Mutations at the interface of a nanobody and a DUF4926 domain-containing protein

The target is a DUF4926 domain-containing protein from Rhodospirillales, with the sequence: MSRHELPPRDDANRRLGIAIGWDRPLNTYFVQVLDPTRDEEEPGFEILWKGTAFGEILSVDDAIALVAPWAEIPTDLRVLLILDRIRTA

The starting binder is a nanobody, numbered sequentially along the chain and not by an antibody scheme: QVQLVESGGGLVQPGGSLRLSCAASGFPISNYLMTWVRQAPGKGPEWIAVIYPDGRTFRTDSTKGRFTISRDNAKNTLYLQMTSLKPEDTALYYCAKIDEVEVRYEYRGPGTQVTVSS

Every structure and every effect on binding described here is predicted by computation, and none is measured.

The first design combines Y52V and I98Q, and it scores below the starting nanobody, which remains the incumbent, or best design so far. The binder's Tyr52, in CDR2, hydrogen bonds to target Asp76 and rests against target Val79, while its Ile98, in CDR3, only grazes target Ile82, Leu83 and Ile86. Valine cannot form that hydrogen bond, and glutamine brings a polar group near hydrophobic side chains. Either could be responsible, but the variant cannot be placed reliably on the target.

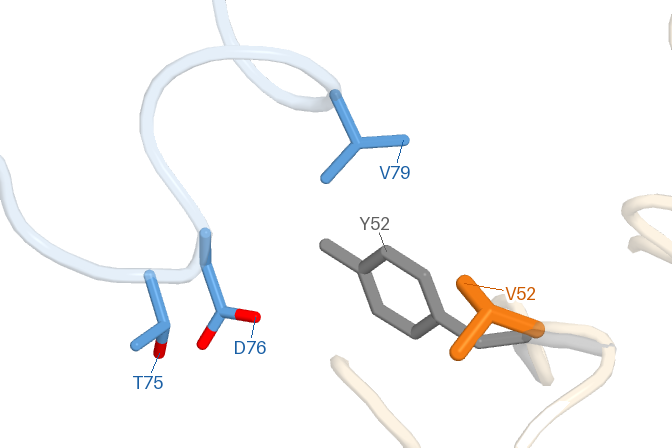
Y52V overlaid on the incumbent's pose, with the old side chain in gray, the new one in orange, and target Thr75, Asp76 and Val79 in blue. Throughout, dashed lines are the polar contacts of just the one model drawn; a bond that most other predictions lack is treated as absent in the text.

Together, V50W and V103L are predicted to destabilize the complex severely. In the incumbent, Val50 of CDR2 lies against target Val79, and Val103 of CDR3 meets target Arg85 and Ile86. No dependable binding geometry emerges for the variant. Tryptophan may be too bulky for the space beside Val79, although its effect cannot be separated from that of the leucine.

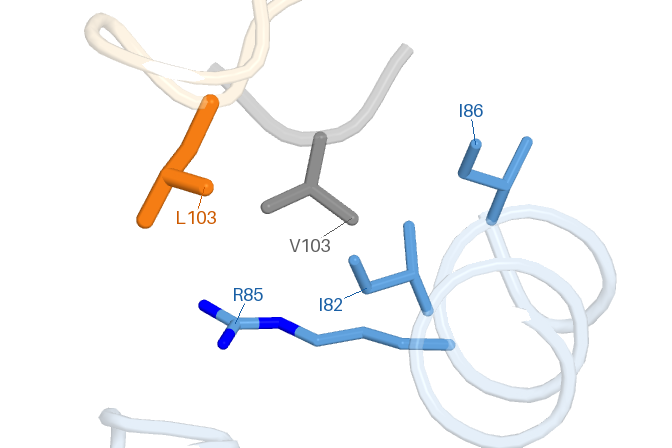
V103L superimposed on the incumbent's pose, beside target Ile82, Arg85 and Ile86.

The design carrying Y52R and R104L scores far below the incumbent. It exchanges the binder tyrosine that engages target Asp76 and Val79 for a flexible cation, and it removes a CDR3 arginine that only brushes target Ile86. An arginine might be expected to pair with Asp76, but the modelled placement is too uncertain to show such a pair or to assign the loss to either mutation.

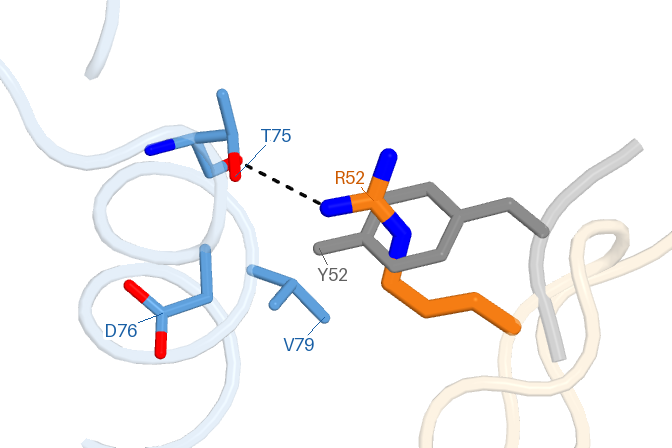
Y52R shown with target Thr75, Asp76 and Val79.

The single mutation Y105W is predicted to be damaging. The binder's Tyr105, in CDR3, sits against target Leu83 and Ile86, and with tryptophan in its place the complex has no well-defined arrangement. Both residues are aromatic, so the size or shape of the indole is the likelier difficulty on this hydrophobic patch.

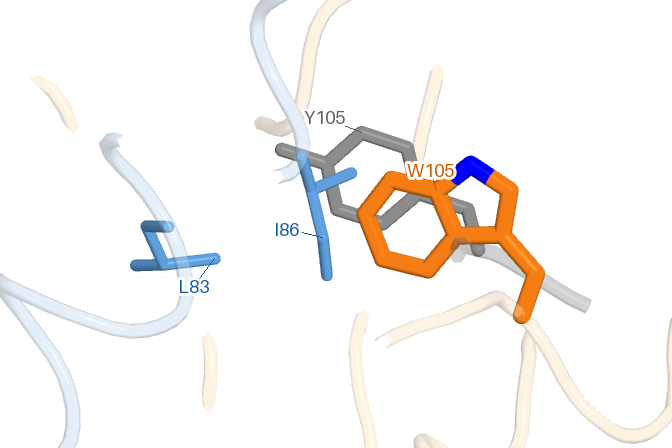
Y105W next to target Leu83 and Ile86.

On its own, V103D is predicted to destabilize the complex strongly. Binder Val103 makes nonpolar contact with target Arg85 and Ile86, whereas the aspartate variant yields no trustworthy model of the interface. A neighbouring arginine does not guarantee a salt bridge, and the cost of stripping water from a short carboxylate probably outweighs any attraction here.

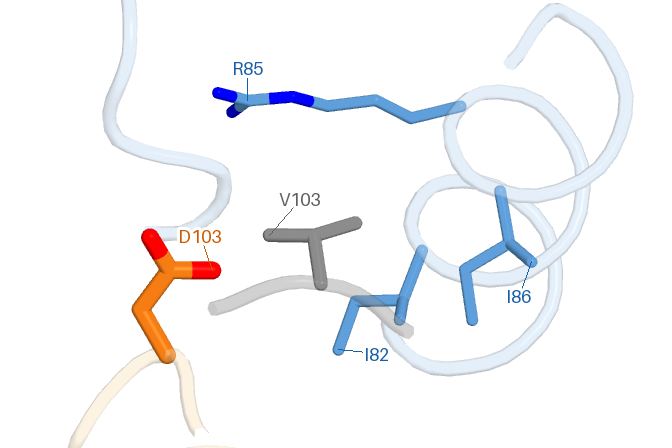
V103D placed on the incumbent's pose, with target Ile82, Arg85 and Ile86.

The pair F58L and V101E scores far above the starting nanobody, and both mutations are carried forward in a new incumbent. In CDR2, binder Phe58 touches target Asp76 and Leu80, and Leu58 keeps both partners while also reaching target Val79. A branched aliphatic side chain may fit this helical surface better than a flat ring. Position 101, in CDR3, has no persistent contact as either valine or glutamate. The contacts therefore point to the leucine, but an indirect contribution from the glutamate cannot be excluded.

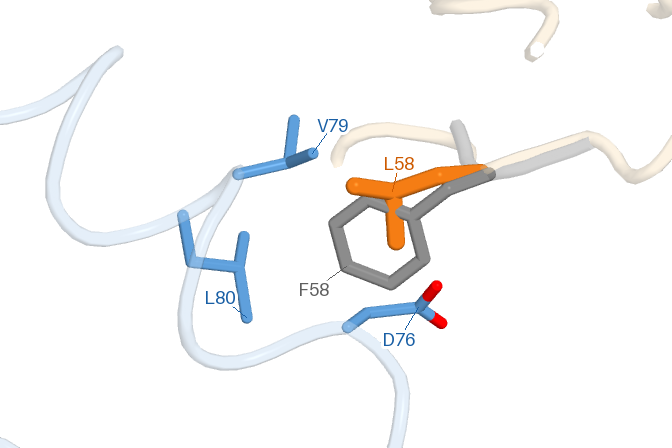
F58L with target Asp76, Val79 and Leu80.

Adding R56E and V103T to this incumbent is predicted to be highly damaging. The binder's Arg56, in CDR2, lies along target Thr75 and forms a salt bridge with target Asp76. Glu56 holds neither contact, and the nanobody shifts on the target, although Thr103 still meets target Arg85 as the valine does. Repulsion between the new glutamate and Asp76 is a plausible cause, to which the polarity of threonine may add.

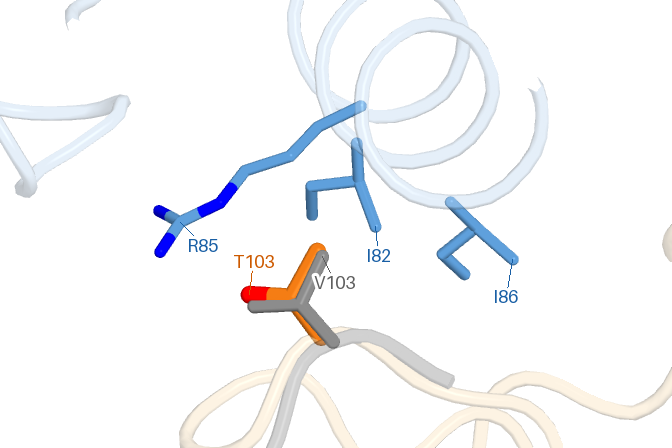
V103T beside target Ile82, Arg85 and Ile86.

With Y52L and R104W, the design falls far below the incumbent. Binder Leu52 retains the contact with target Val79 but gives up the hydrogen bond to target Asp76, and Trp104 lacks even the arginine's light touch on target Ile86. Elsewhere, binder Glu100 gains contact with target Ile82, while binder Tyr105 parts from target Leu83. The cost may thus be shared between a missing polar bond and a disturbed CDR3.

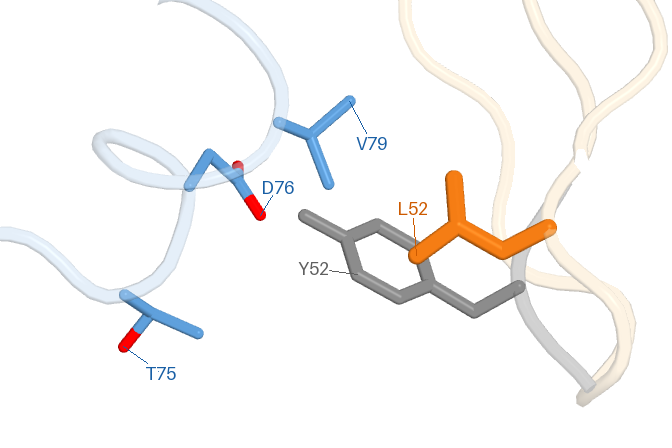
Y52L near target Thr75, Asp76 and Val79.

When Y52L is paired with V103P instead, the mutations are predicted to be tolerated, scoring about level with the incumbent, which is retained. The hydrogen bond to target Asp76 is again lost, as is the contact of binder Tyr105 with target Leu83. However, Pro103 touches target Ile82 and Ile86 as well as Arg85, and binder Ile98 and Glu100 settle against Ile86 and Ile82, respectively. This broader CDR3 packing may offset the losses.

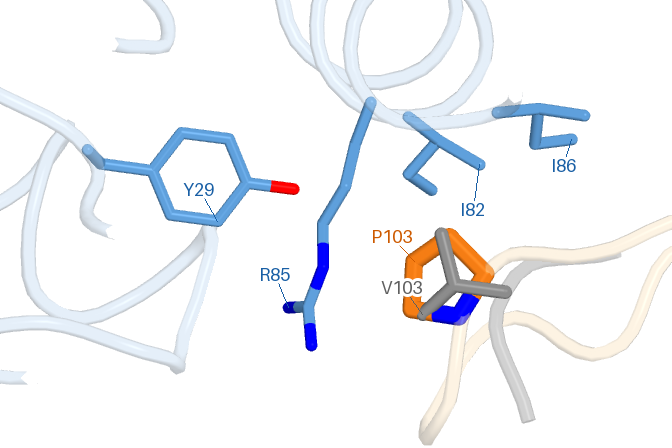
V103P among target Tyr29, Ile82, Arg85 and Ile86.

The combination of R56Y and V103F also scores about the same as the incumbent and is not carried forward. Binder Tyr56 stays against target Thr75 without the salt bridge to target Asp76, and binder Tyr52 loses its hydrogen bond to that aspartate. Meanwhile, Phe103 keeps target Arg85 and adds target Ile82, which binder Glu100 now touches too. Nonpolar gains in CDR3 again appear to balance polar losses in CDR2.

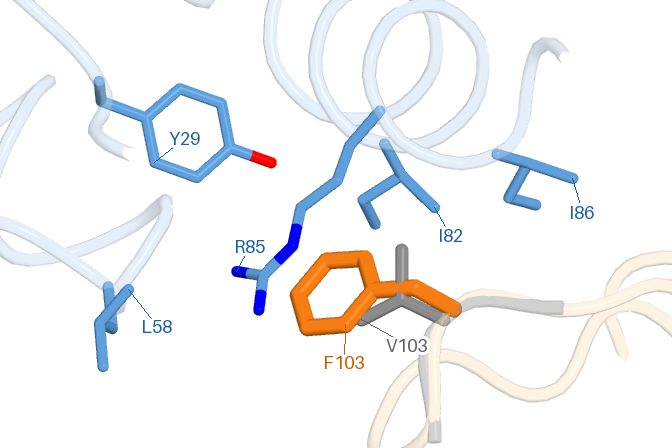
V103F with target Tyr29, Leu58, Ile82, Arg85 and Ile86.

The mutation Y105M is predicted to be tolerated, with no clear gain, so the incumbent stands. Binder Met105 keeps the tyrosine's contact with target Ile86 but not the one with target Leu83. An aromatic ring therefore seems dispensable here, and a flexible hydrophobic chain may adapt to the surface more easily than tryptophan does.

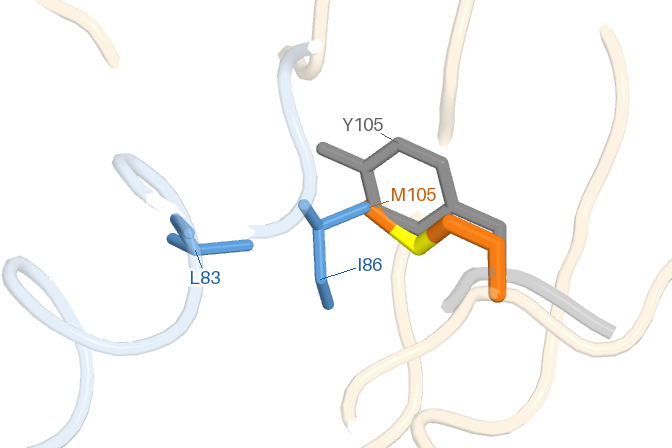
Y105M alongside target Leu83 and Ile86.

Changing two adjacent CDR3 residues, R104Y and Y105F, is predicted to destabilize the complex greatly. The incumbent's Arg104 has only a marginal contact with target Ile86, and phenylalanine preserves the ring that Tyr105 presents to target Leu83 and Ile86. Even so, the variant has no reliable docked position. The original contacts do not explain so large a loss.

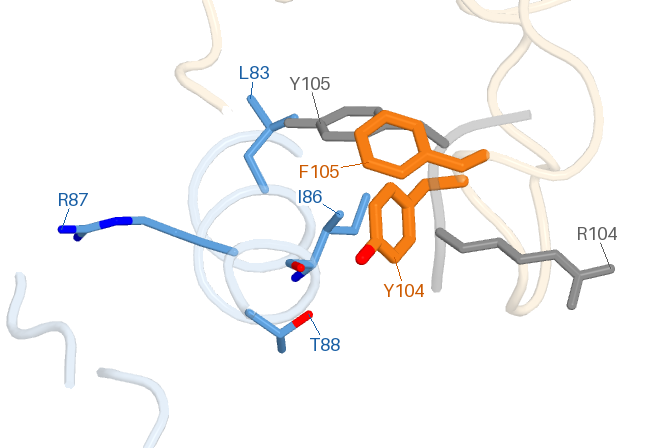
R104Y and Y105F overlaid on the incumbent's pose, with target Leu83, Ile86, Arg87 and Thr88.

A design with Y52L and R56K scores below the incumbent. Binder Leu52 still meets target Val79, but Lys56 only skims target Thr75, and both the hydrogen bond and the salt bridge to target Asp76 disappear. A new contact between binder Glu100 and target Ile82 apparently does not compensate. In this pairing, positive charge alone fails to preserve the bridge, perhaps because lysine lacks the reach and the broad guanidinium group of arginine.

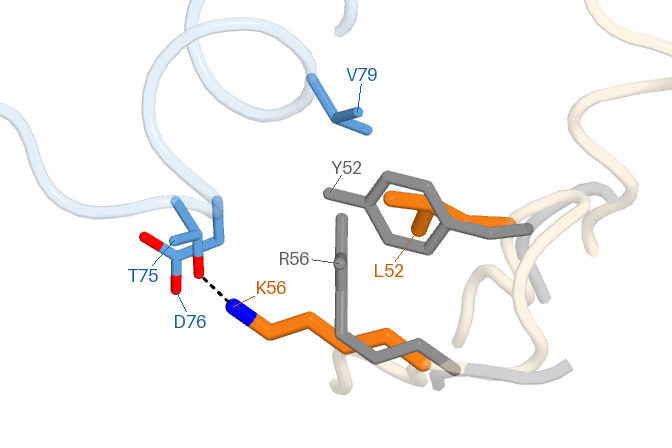
Y52L and R56K beside target Thr75, Asp76 and Val79.

The lone mutation I98A is predicted to be severely damaging. Binder Ile98 makes only glancing contact with target Ile82, Leu83 and Ile86, yet shortening it leaves the nanobody without a credible placement. Direct contact hardly accounts for this. The isoleucine may instead support the conformation of CDR3, holding other residues where they can meet the target.

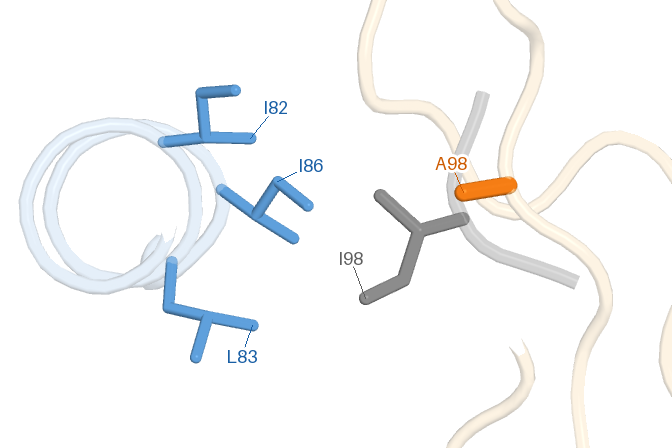
I98A superimposed on the incumbent's pose, near target Ile82, Leu83 and Ile86.

The design bearing L33W and Y105F scores far below the incumbent. Binder Leu33, in CDR1, rests on target Val79, and Tyr105 on target Leu83 and Ile86, but the contacts of their replacements cannot be modelled with confidence. Tryptophan could crowd the binder residues gathered around Val79. However, both designs containing Y105F fare badly and it is never tested alone, so it remains suspect even though methionine is tolerated there.

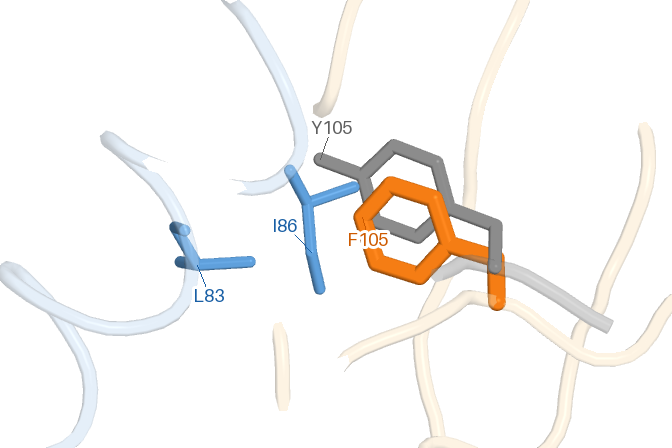
Y105F with target Leu83 and Ile86.

The CDR2 mutations P53A and D54S are predicted to stabilize the complex, and this design becomes the incumbent. Neither binder position has a lasting contact with the target before or after, so the contacts offer no explanation. Removing a rigid proline and a negative charge might help the loop present Tyr52 and Arg56 to target Asp76, but this is conjecture, and neither mutation can be credited separately.

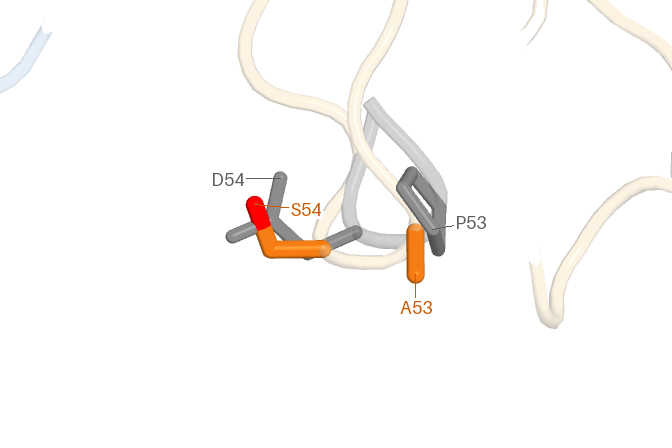
P53A and D54S in the binder, with no target residue near enough to be drawn.

Reversing a CDR3 charge with E100K is predicted to destabilize the new incumbent's complex sharply. Binder Glu100 forms a salt bridge with target Arg78, whereas Lys100 makes a backbone hydrogen bond with target Arg87 in a displaced binding mode. The contacts of binder Val50 with target Val79 and of binder Arg56 with target Thr75 are lost as well. The salt bridge probably helps to set the position of the whole nanobody.

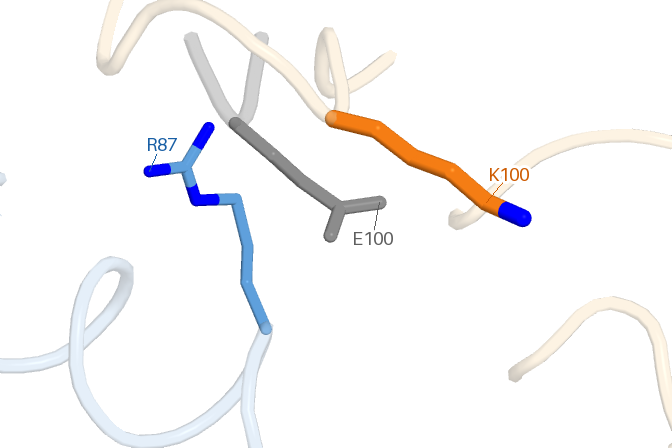
E100K with target Arg87, the earlier binder being overlaid on the new pose.

The mutation V103Y is predicted to be advantageous and is carried into the incumbent. Where binder Val103 touches only target Arg85, the tyrosine also reaches target Tyr29, Val60 and Ile82, and it hydrogen bonds to the backbone of Val60. As the only change, it accounts for the gain. Its ring likely covers surface that valine cannot reach, while placing the hydroxyl beside a main-chain partner.

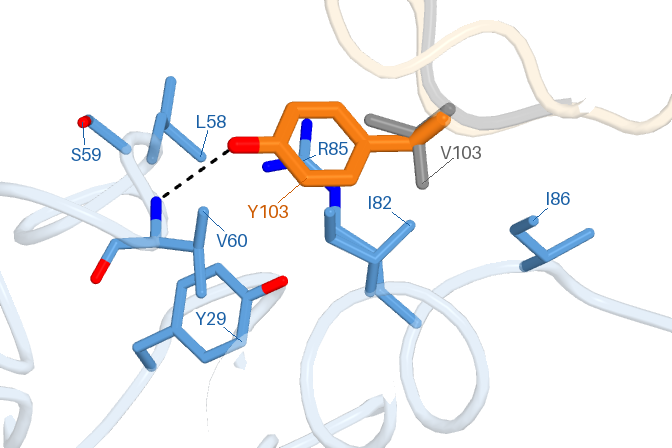
V103Y among target Tyr29, Leu58, Ser59, Val60, Ile82, Arg85 and Ile86.

The design with L58R and Y103F scores below this incumbent and is set aside. Binder Arg58 keeps the leucine's contacts with target Asp76 and Leu80 but loses target Val79. Phe103 remains against target Ile82 and Arg85, but no longer reaches target Tyr29 or Val60 and cannot form the backbone hydrogen bond. The result is consistent with a role for the tyrosine hydroxyl, although either mutation could bear the cost.

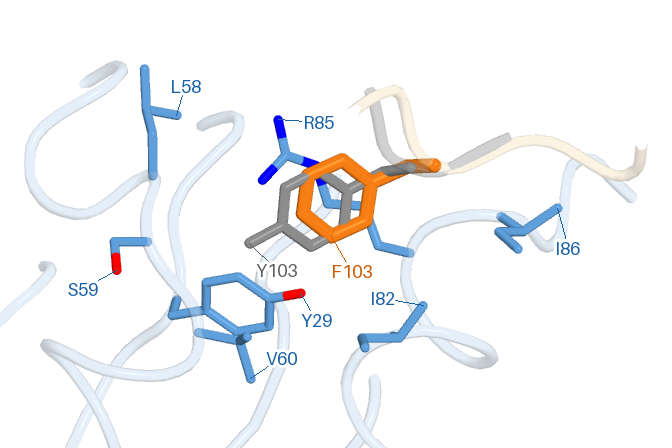
Y103F shown with target Tyr29, Leu58, Ser59, Val60, Ile82, Arg85 and Ile86.

The best design overall carries P53A, D54S, F58L, V101E and V103Y. It scores far above the starting nanobody, and its interface is predicted with confidence. Its sequence is: QVQLVESGGGLVQPGGSLRLSCAASGFPISNYLMTWVRQAPGKGPEWIAVIYASGRTLRTDSTKGRFTISRDNAKNTLYLQMTSLKPEDTALYYCAKIDEEEYRYEYRGPGTQVTVSS

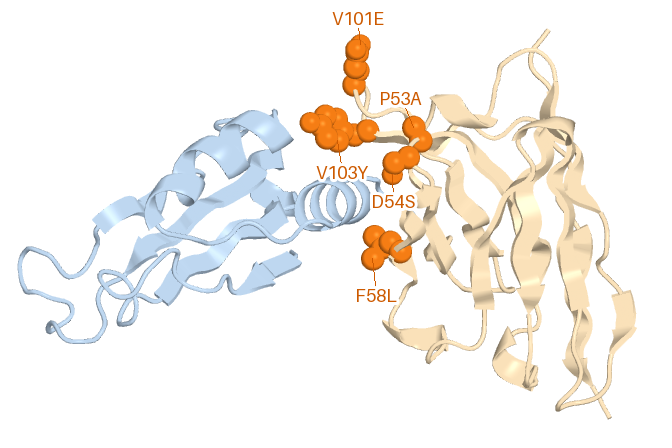
The whole final complex, with the target in pale blue, the binder in pale orange and the side chains that differ from the start as orange spheres.

The predictions favor a binder that covers the target's hydrophobic stretch from Val79 to Ile86 with closely fitting side chains. Binder Leu33, Val50, Tyr52 and Leu58 converge on target Val79, and leucine at 58 features in the best-scoring designs. From the framework, Trp47 covers target Leu80 and Leu83, and Pro45 meets target Ala89, although neither is varied. In CDR3, tyrosine is favored at 103, where it combines broad packing with a hydrogen bond to the target backbone, and either tyrosine or methionine serves at 105.

Around this core, the predictions favor an acidic residue at binder position 100 to pair with target Arg78, and Tyr52 and Arg56 to engage target Asp76. Designs that lose bonds to Asp76 hold level only when position 103 packs more widely. Residues with little or no direct contact also matter: Ile98 is best retained, Ala53 and Ser54 are favored as a pair, and keeping Arg104 is prudent, although it is never changed alone. The clearest choices to avoid in the binder are lysine at 100, aspartate at 103, alanine at 98 and tryptophan at 105. On the weaker evidence of paired mutations, the predictions also disfavor tryptophan at 33 or 50, glutamate at 56 and phenylalanine at 105.